# Tuning a minibinder against phage shock protein A

Target, phage shock protein A from Spirochaetota: MGIFSRFMDIVNANINALLDKAEDPEKMVRLMLQEVEDTLIELKASCAGEMAKKASAERHLKEVEALIERWLQRAELALSKNREDLAREALLEKHRSQADLERLKEEVASLDKEVSKCKDDITKLEEKLATLRAKHKNIVEHPSEQAKVKVSREDLQRSTNERFEQMEQQIDRMETNAFGERAARDLEEKFINLEQMDEVEAELEALKKRREEE

Starting binder, 71 residues: MTEEQKKRLVRALKLMIRPSPGVKKQFKELIKEIENGEISDEEIEEKLEEIISEQSPVHVMLFFILAEVFL

The two are predicted to dock like this:
Amino acid sequence: MGIFSRFMDIVNANINALLDKAEDPEKMVRLMLQEVEDTLIELKASCAGEMAKKASAERHLKEVEALIERWLQRAELALSKNREDLAREALLEKHRSQADLERLKEEVASLDKEVSKCKDDITKLEEKLATLRAKHKNIVEHPSEQAKVKVSREDLQRSTNERFEQMEQQIDRMETNAFGERAARDLEEKFINLEQMDEVEAELEALKKRREEE
Amino acid sequence: MTEEQKKRLVRALKLMIRPSPGVKKQFKELIKEIENGEISDEEIEEKLEEIISEQSPVHVMLFFILAEVFL
Repeated sequence: MGIFSRFMDIVNANINALLDKAEDPEKMVRLMLQEVEDTLIELKASCAGEMAKKASAERHLKEVEALIERWLQRAELALSKNREDLAREALLEKHRSQADLERLKEEVASLDKEVSKCKDDITKLEEKLATLRAKHKNIVEHPSEQAKVKVSREDLQRSTNERFEQMEQQIDRMETNAFGERAARDLEEKFINLEQMDEVEAELEALKKRREEE
Repeated sequence: MTEEQKKRLVRALKLMIRPSPGVKKQFKELIKEIENGEISDEEIEEKLEEIISEQSPVHVMLFFILAEVFL
């Protein structure tokens, strides 16, 4: 990547010079630690958002799989009722849903990759934070009296990690209903009516049988 | 820059908005230009250098940490 290599070379070579320009190097490192910790919180929140997108896509995928199976069952029902026209329409909807299924599989794979990258970014930033904490401790110990008072960031970091893990579990439990096209709804009504015809025909046959006995 | 590298850069720039309120508008505008494909790699570097030159040493170091992590 060429955009930042020049900037990174210049700043990396001068990071210690930038710290040396500070009137209070411990304060500058402490402020930098605070900013990295706050940024890590924001990154974890962003990652939870990506995980939510993946969970929503996975639920959508499962709904499309169920829809495909339902259209297949309806095509079979329509054939059993000698309604080849409805069977053909059901198979057309199944075919359309199969294309959606393949697109959703690609979307889920893409989101899974993004979630993995996001988790990797969190790990890398945590490693940088650990390095900065070691540098801060080193500065404080040579001369070191001020470092003993900084505690609260670890408690905040721990709380954020717990919320991140809770969000993962919560997302796994969430469900969504996503499907309804106008044409599919009209076809749905036709299949409901066909299913009801089965019941009506059975009742009519029972009534006919009674009248014959009469 | 590849489209993947541009996405990674945009992610780092978005994380810089909260700590950098004085240049928030400039970061948002640069992000929009990158996402729209309206800006060359050289122009990205020039605008980013201009934005960073107005930042404190702490925020300059934060940006380079983020760039190192994401890029």

The site is mostly helical. Binder helices 1, 3 and 4 meet a hydrophobic stretch near the target's N-terminus (I3, F4, F7, M8, V11), a surface running from M28 to L43, and a charged patch including K117, D121 and K128.

All structures and binding outcomes here are computed, not measured. Each step makes several swaps in the parent sequence, the best binder so far, so explanations are inferences and no swap is tested alone.

## Step 1: L9Y/R18D/F64M

What does L9Y/R18D/F64M do to target engagement?

Prediction: Probably much weaker engagement. No reliable pose emerges. R18D puts an acid where arginine paired with target E35 and E42, inviting repulsion. The other swaps alter hydrophobic contacts with target F4, F7, M8 and V11.

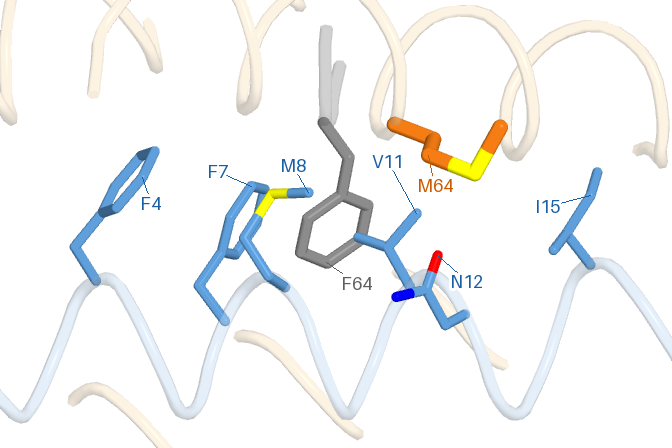
F64M near target F7, M8 and V11, with the old side chain gray, the new one orange and target residues blue. Dashes in these pictures mark polar contacts in a single prediction; the text goes by what most predictions agree on, which may be fewer bonds.

## Step 2: K14A/L15N/A67Y/V69H

Is the effect of K14A/L15N/A67Y/V69H on affinity positive, negative or null?

Prediction: Strongly negative. The binder cannot be placed confidently. Its L15 lies against target T39, E42 and L43, and its V69 against D121, K124 and L125; polar replacements may suit these contacts poorly.

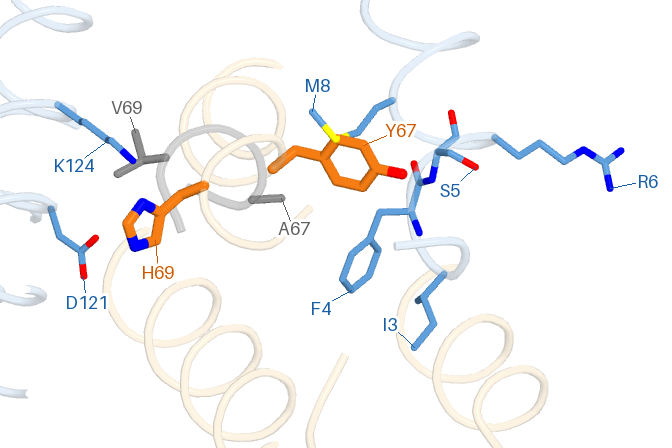
V69H and A67Y laid onto the earlier pose, near target M8, D121 and K124.

## Step 3: K25D/E43Q/A67M/F70M

Can K25D/E43Q/A67M/F70M be regarded as beneficial for engagement?

Prediction: Yes, it is beneficial. Binder A67 only grazes target M8, whereas the longer methionine reaches F4, plausibly extending the hydrophobic interface. M70 keeps target D121 but loses L43, and binder positions 25 and 43 make no lasting contact. This becomes the parent sequence.

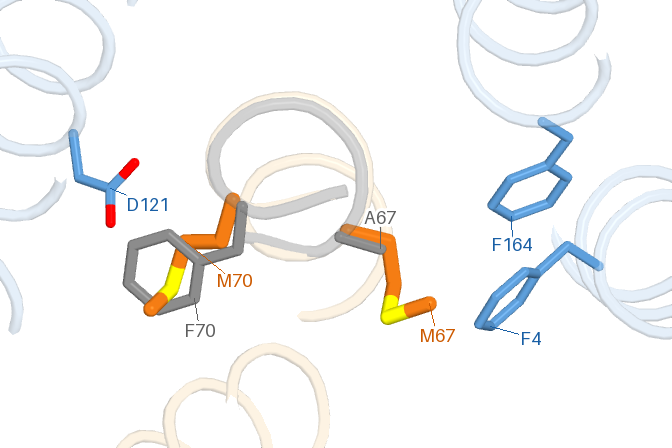
F70M and A67M near target F4 and D121, with the old binder laid onto the new pose.

## Step 4: R8I/I44F/L62M

Does R8I/I44F/L62M raise binding?

Prediction: It doesn't; it lowers it sharply. R8I removes a salt bridge to target D121, and binder E4 loses its bridge to K117. Added packing, by F44 on target I3 and F7 and by M62 on V36 and T39, apparently cannot compensate.

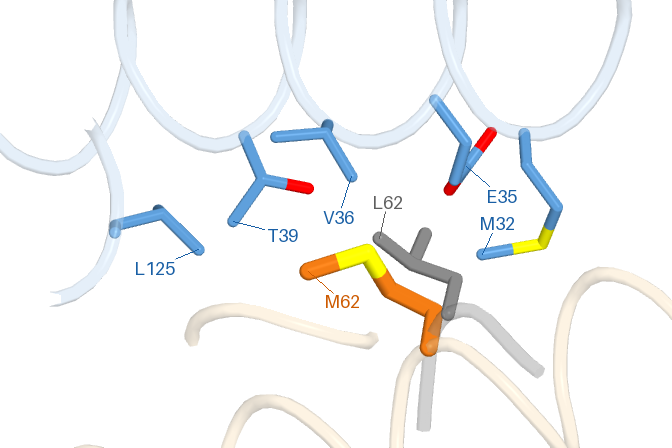
L62M near target E35, V36 and T39.

## Step 5: R18Y/F64I/E68G/L71F

What happens to affinity when R18Y/F64I/E68G/L71F is introduced?

Prediction: Affinity falls steeply. No dependable pose remains. Tyrosine cannot reproduce R18's salt bridges to target E35, D38 and E42. Glycine gives up the bridge to target K128 and may loosen helix 4.

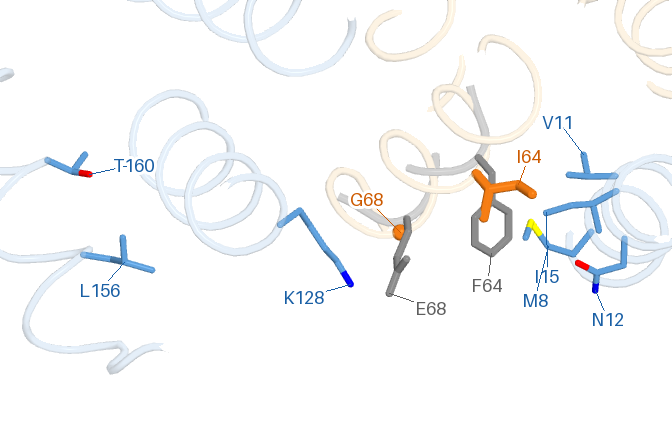
F64I and E68G near target M8, V11 and K128.

## Step 6: I44P/E45Y/V58F

Would you expect I44P/E45Y/V58F to help the binder engage?

Prediction: No, it should hinder engagement badly. The binding mode becomes uncertain. Proline may disrupt helix 3, E45Y forfeits a salt bridge to target R6, and phenylalanine may crowd target L31 and M32, where valine fits.

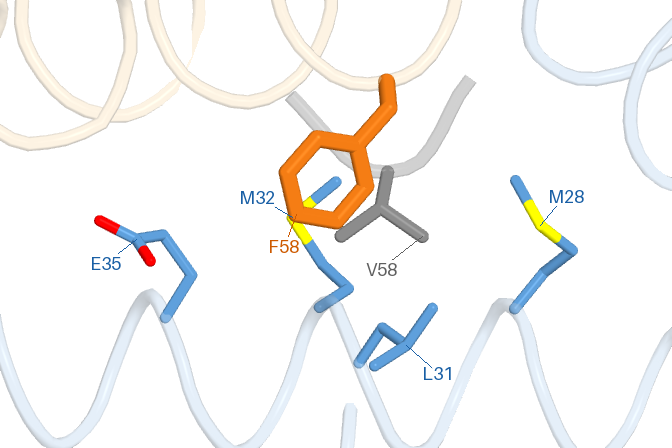
V58F near target L31 and M32.

## Step 7: R11A/L48Y/F64I/V69P

How does R11A/L48Y/F64I/V69P affect engagement?

Prediction: Probably far weaker engagement. The model finds no convincing placement. Proline may distort helix 4 beside target K124 and L125, while isoleucine offers M8 and V11 less surface than F64 does. The bridge from binder R11 to target E114 also goes.

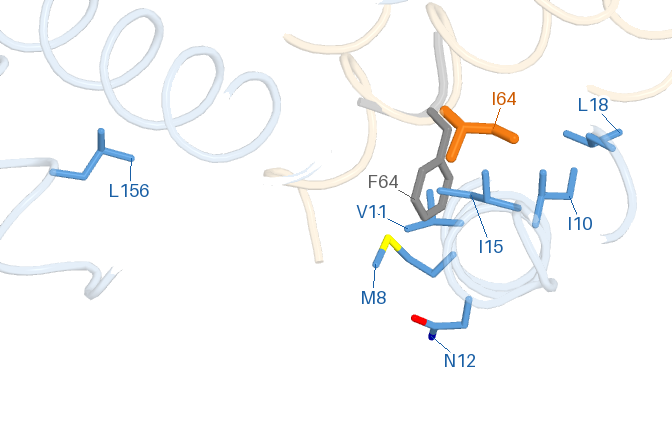
F64I near target M8, V11 and I15.

## Step 8: P19E/F64L/M70R

Is P19E/F64L/M70R positive, negative or null for affinity?

Prediction: Markedly negative. The pose is unresolved. P19E brings an acid near target E35, and F64L removes the aromatic ring. M70R could in principle pair with target D121, but no benefit shows.

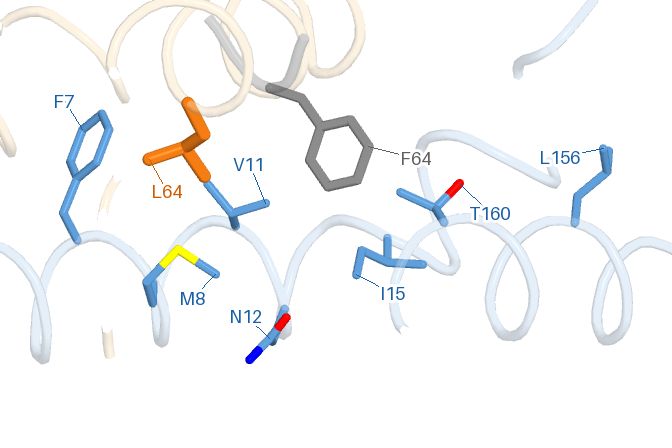
F64L near target M8, V11 and I15.

## Step 9: M1F/Q5L/L15R/P57V

Does engagement benefit from M1F/Q5L/L15R/P57V?

Prediction: No, it is highly detrimental. No trustworthy complex forms. Despite target E42 nearby, arginine may fit poorly where binder L15 meets T39 and L43. Contacts from binder M1 to target F4 and from P57 to L18 are also at stake.

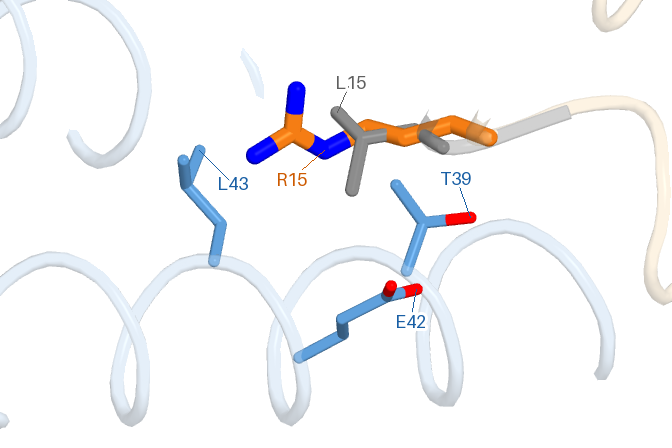
L15R near target T39, E42 and L43.

## Step 10: E4Q/P19S/V69I/L71E

Say whether E4Q/P19S/V69I/L71E raises binding.

Prediction: It doesn't; it lowers it. Q4 loses the salt bridge to target K117. E71 trades packing on target F4 for a bridge to K124, but sits near the like-charged D120. Binder S19 hydrogen-bonds to target T39, yet R18 lets go of E35.

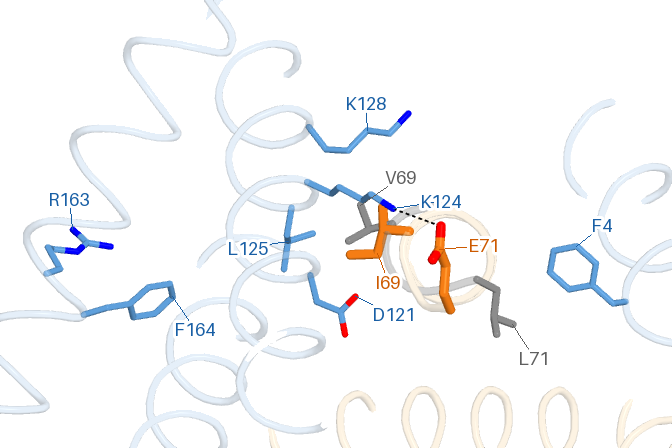
V69I and L71E near target F4, K124 and L125.

## Step 11: T2S/L62F/L66V/L71M

What happens to affinity with T2S/L62F/L66V/L71M?

Prediction: Affinity drops a long way. The shorter V66 no longer reaches target T39, while F62 spreads onto V36 and T39, and M71 retains F4. The contacts do not readily explain so large a fall.

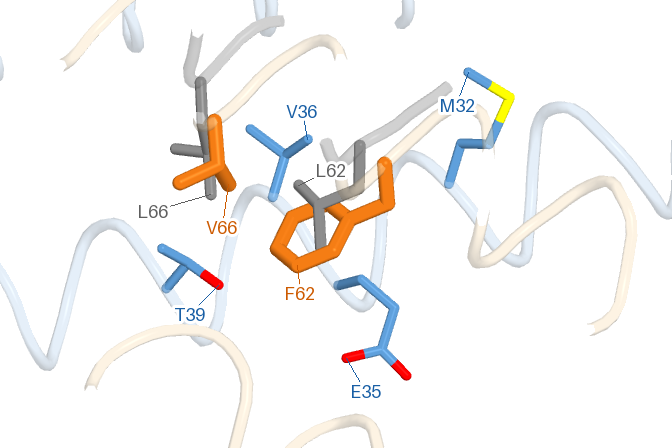
L62F and L66V near target E35, V36 and T39.

## Step 12: R11F/K32R/L48M/E68D

Should R11F/K32R/L48M/E68D help the binder engage?

Prediction: No, engagement seems about the same. The pose shifts, and gains may offset losses. F11 exchanges a bridge to target E114 for packing on L43 and S46, M48 adds target F4, and D68 preserves the K128 bridge. Binder M61 loses target L19 and M28. The parent sequence stays.

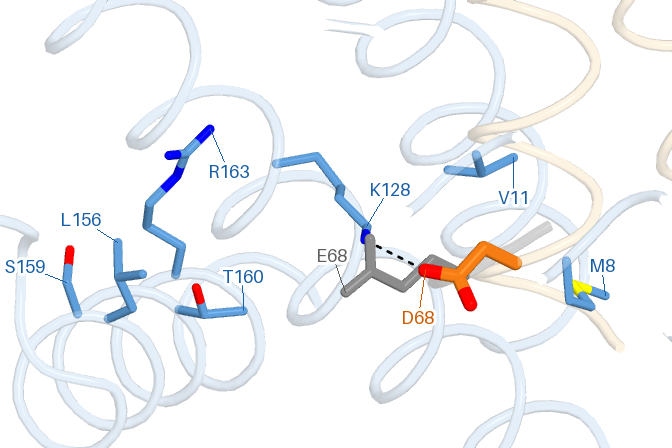
E68D near target M8 and K128.

## Step 13: Q5E/M67S/E68L

Predict the consequence of Q5E/M67S/E68L for engagement.

Prediction: Probably weaker engagement. Both S67 and L68 touch target M8, but serine gives up F4 and leucine cannot form the salt bridge to K128. Either loss could matter.

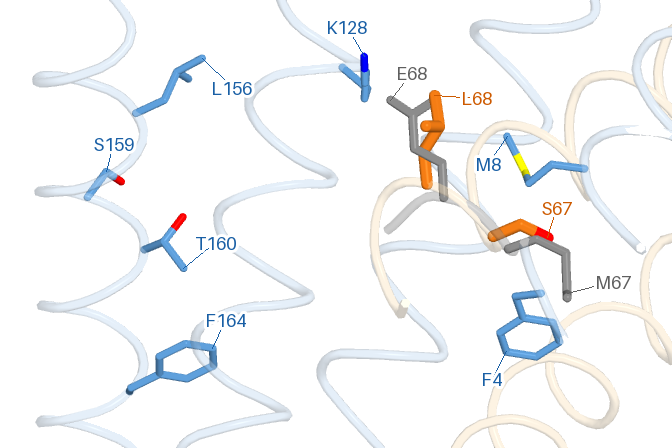
E68L and M67S near target F4, M8 and K128.

## Step 14: R11K/I52F/V60Q

Is the effect of R11K/I52F/V60Q on affinity positive, negative or null?

Prediction: Positive. K11 pairs with target D121 instead of E114. F52 reaches target F7, where isoleucine had no lasting contact, and Q60 turns a glancing approach into a hydrogen bond with target N14. Binder E45 also gains hydrogen bonds to the backbone of target R6 and F7. This becomes the parent sequence.

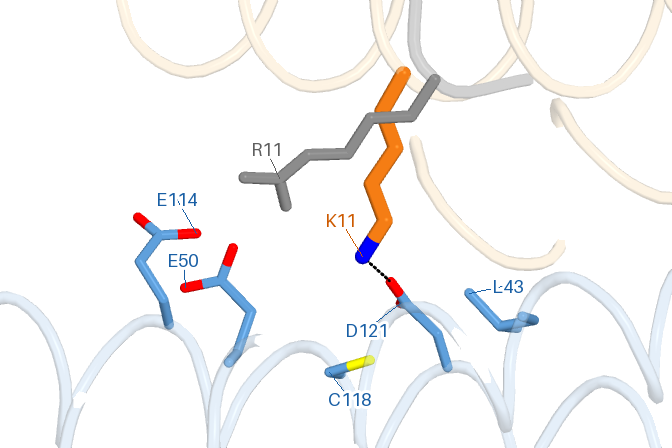
R11K near target E114 and D121.

## Step 15: E45V/M61E/E68L

Can E45V/M61E/E68L be considered beneficial?

Prediction: No, it is severely detrimental. No credible pose is found. The swaps remove the acids that pair with target R6 and K128, and place a charge against hydrophobic I15, M32 and L132, a likely mismatch.

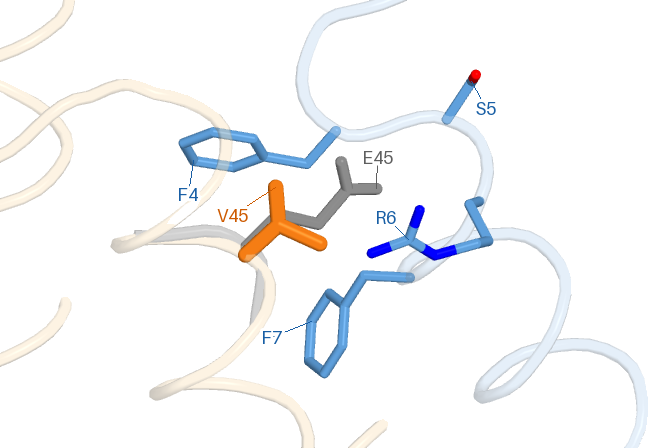
E45V laid onto the earlier pose, near target F4, R6 and F7.

## Step 16: K11N/I44Y/E45P/F64V

Does K11N/I44Y/E45P/F64V raise binding?

Prediction: It doesn't; binding declines. N11 loses target D121, and P45 loses the salt bridge and hydrogen bonds around R6 and F7. Y44 and P45 touch target I3 instead of F4. The smaller V64 keeps target V11 and gains I15, but leaves M8 and N12.

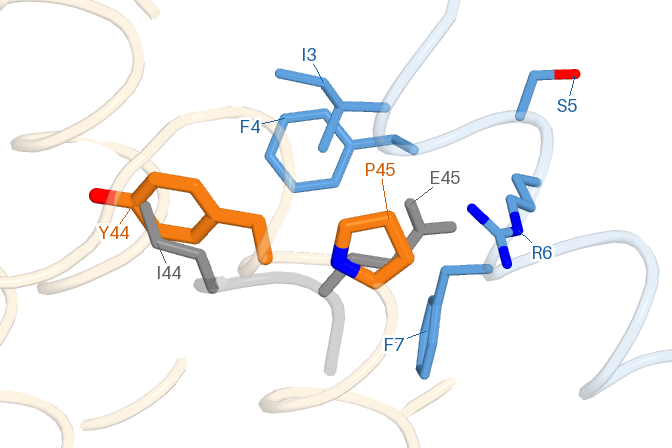
E45P and I44Y near target I3, F4, R6 and F7.

## The best design overall

The step 14 binder carries R11K/K25D/E43Q/I52F/V60Q/A67M/F70M. It has a confidently modelled interface and is predicted to bind far better than the start.

Its sequence: MTEEQKKRLVKALKLMIRPSPGVKDQFKELIKEIENGEISDEQIEEKLEEIFSEQSPVHQMLFFILMEVML

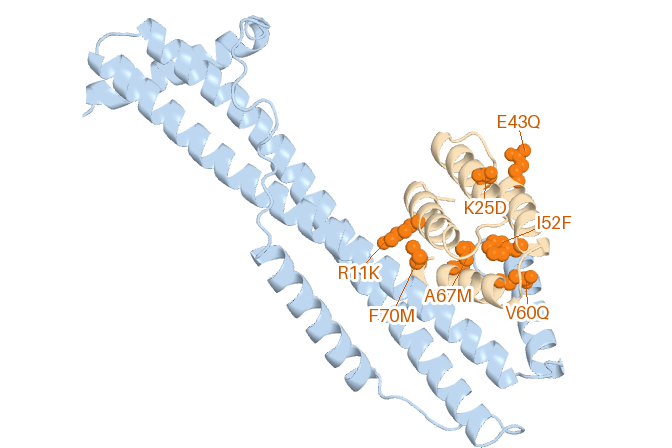
The whole final complex, with the target pale blue, the binder pale orange and side chains that differ from the start as orange spheres.

## What this target wants

The predictions favor hydrophobic cover for target F4, F7, M8 and V11, supplied by binder L9, L48, F52, F64 and M67. Every variant replacing F64 fares worse, though always alongside other swaps. Binder L15, V58, M61, L62, L66 and V69 provide nonpolar packing across the remaining helices.

They also favor matched charges: binder R18 against target E35 and E42, R8 and K11 against D121, and acids at binder positions 4, 45 and 68 against K117, R6 and K128. Binder Q60 offers a polar partner for target N14. Position 11 appears more flexible, since a variant with phenylalanine there holds level.

The predictions argue against stripping these salt bridges, putting charges at binder positions 15 or 61, and introducing proline within helices. Extra contacts alone are no guarantee: both variants that broaden packing at position 62 are predicted to bind far worse.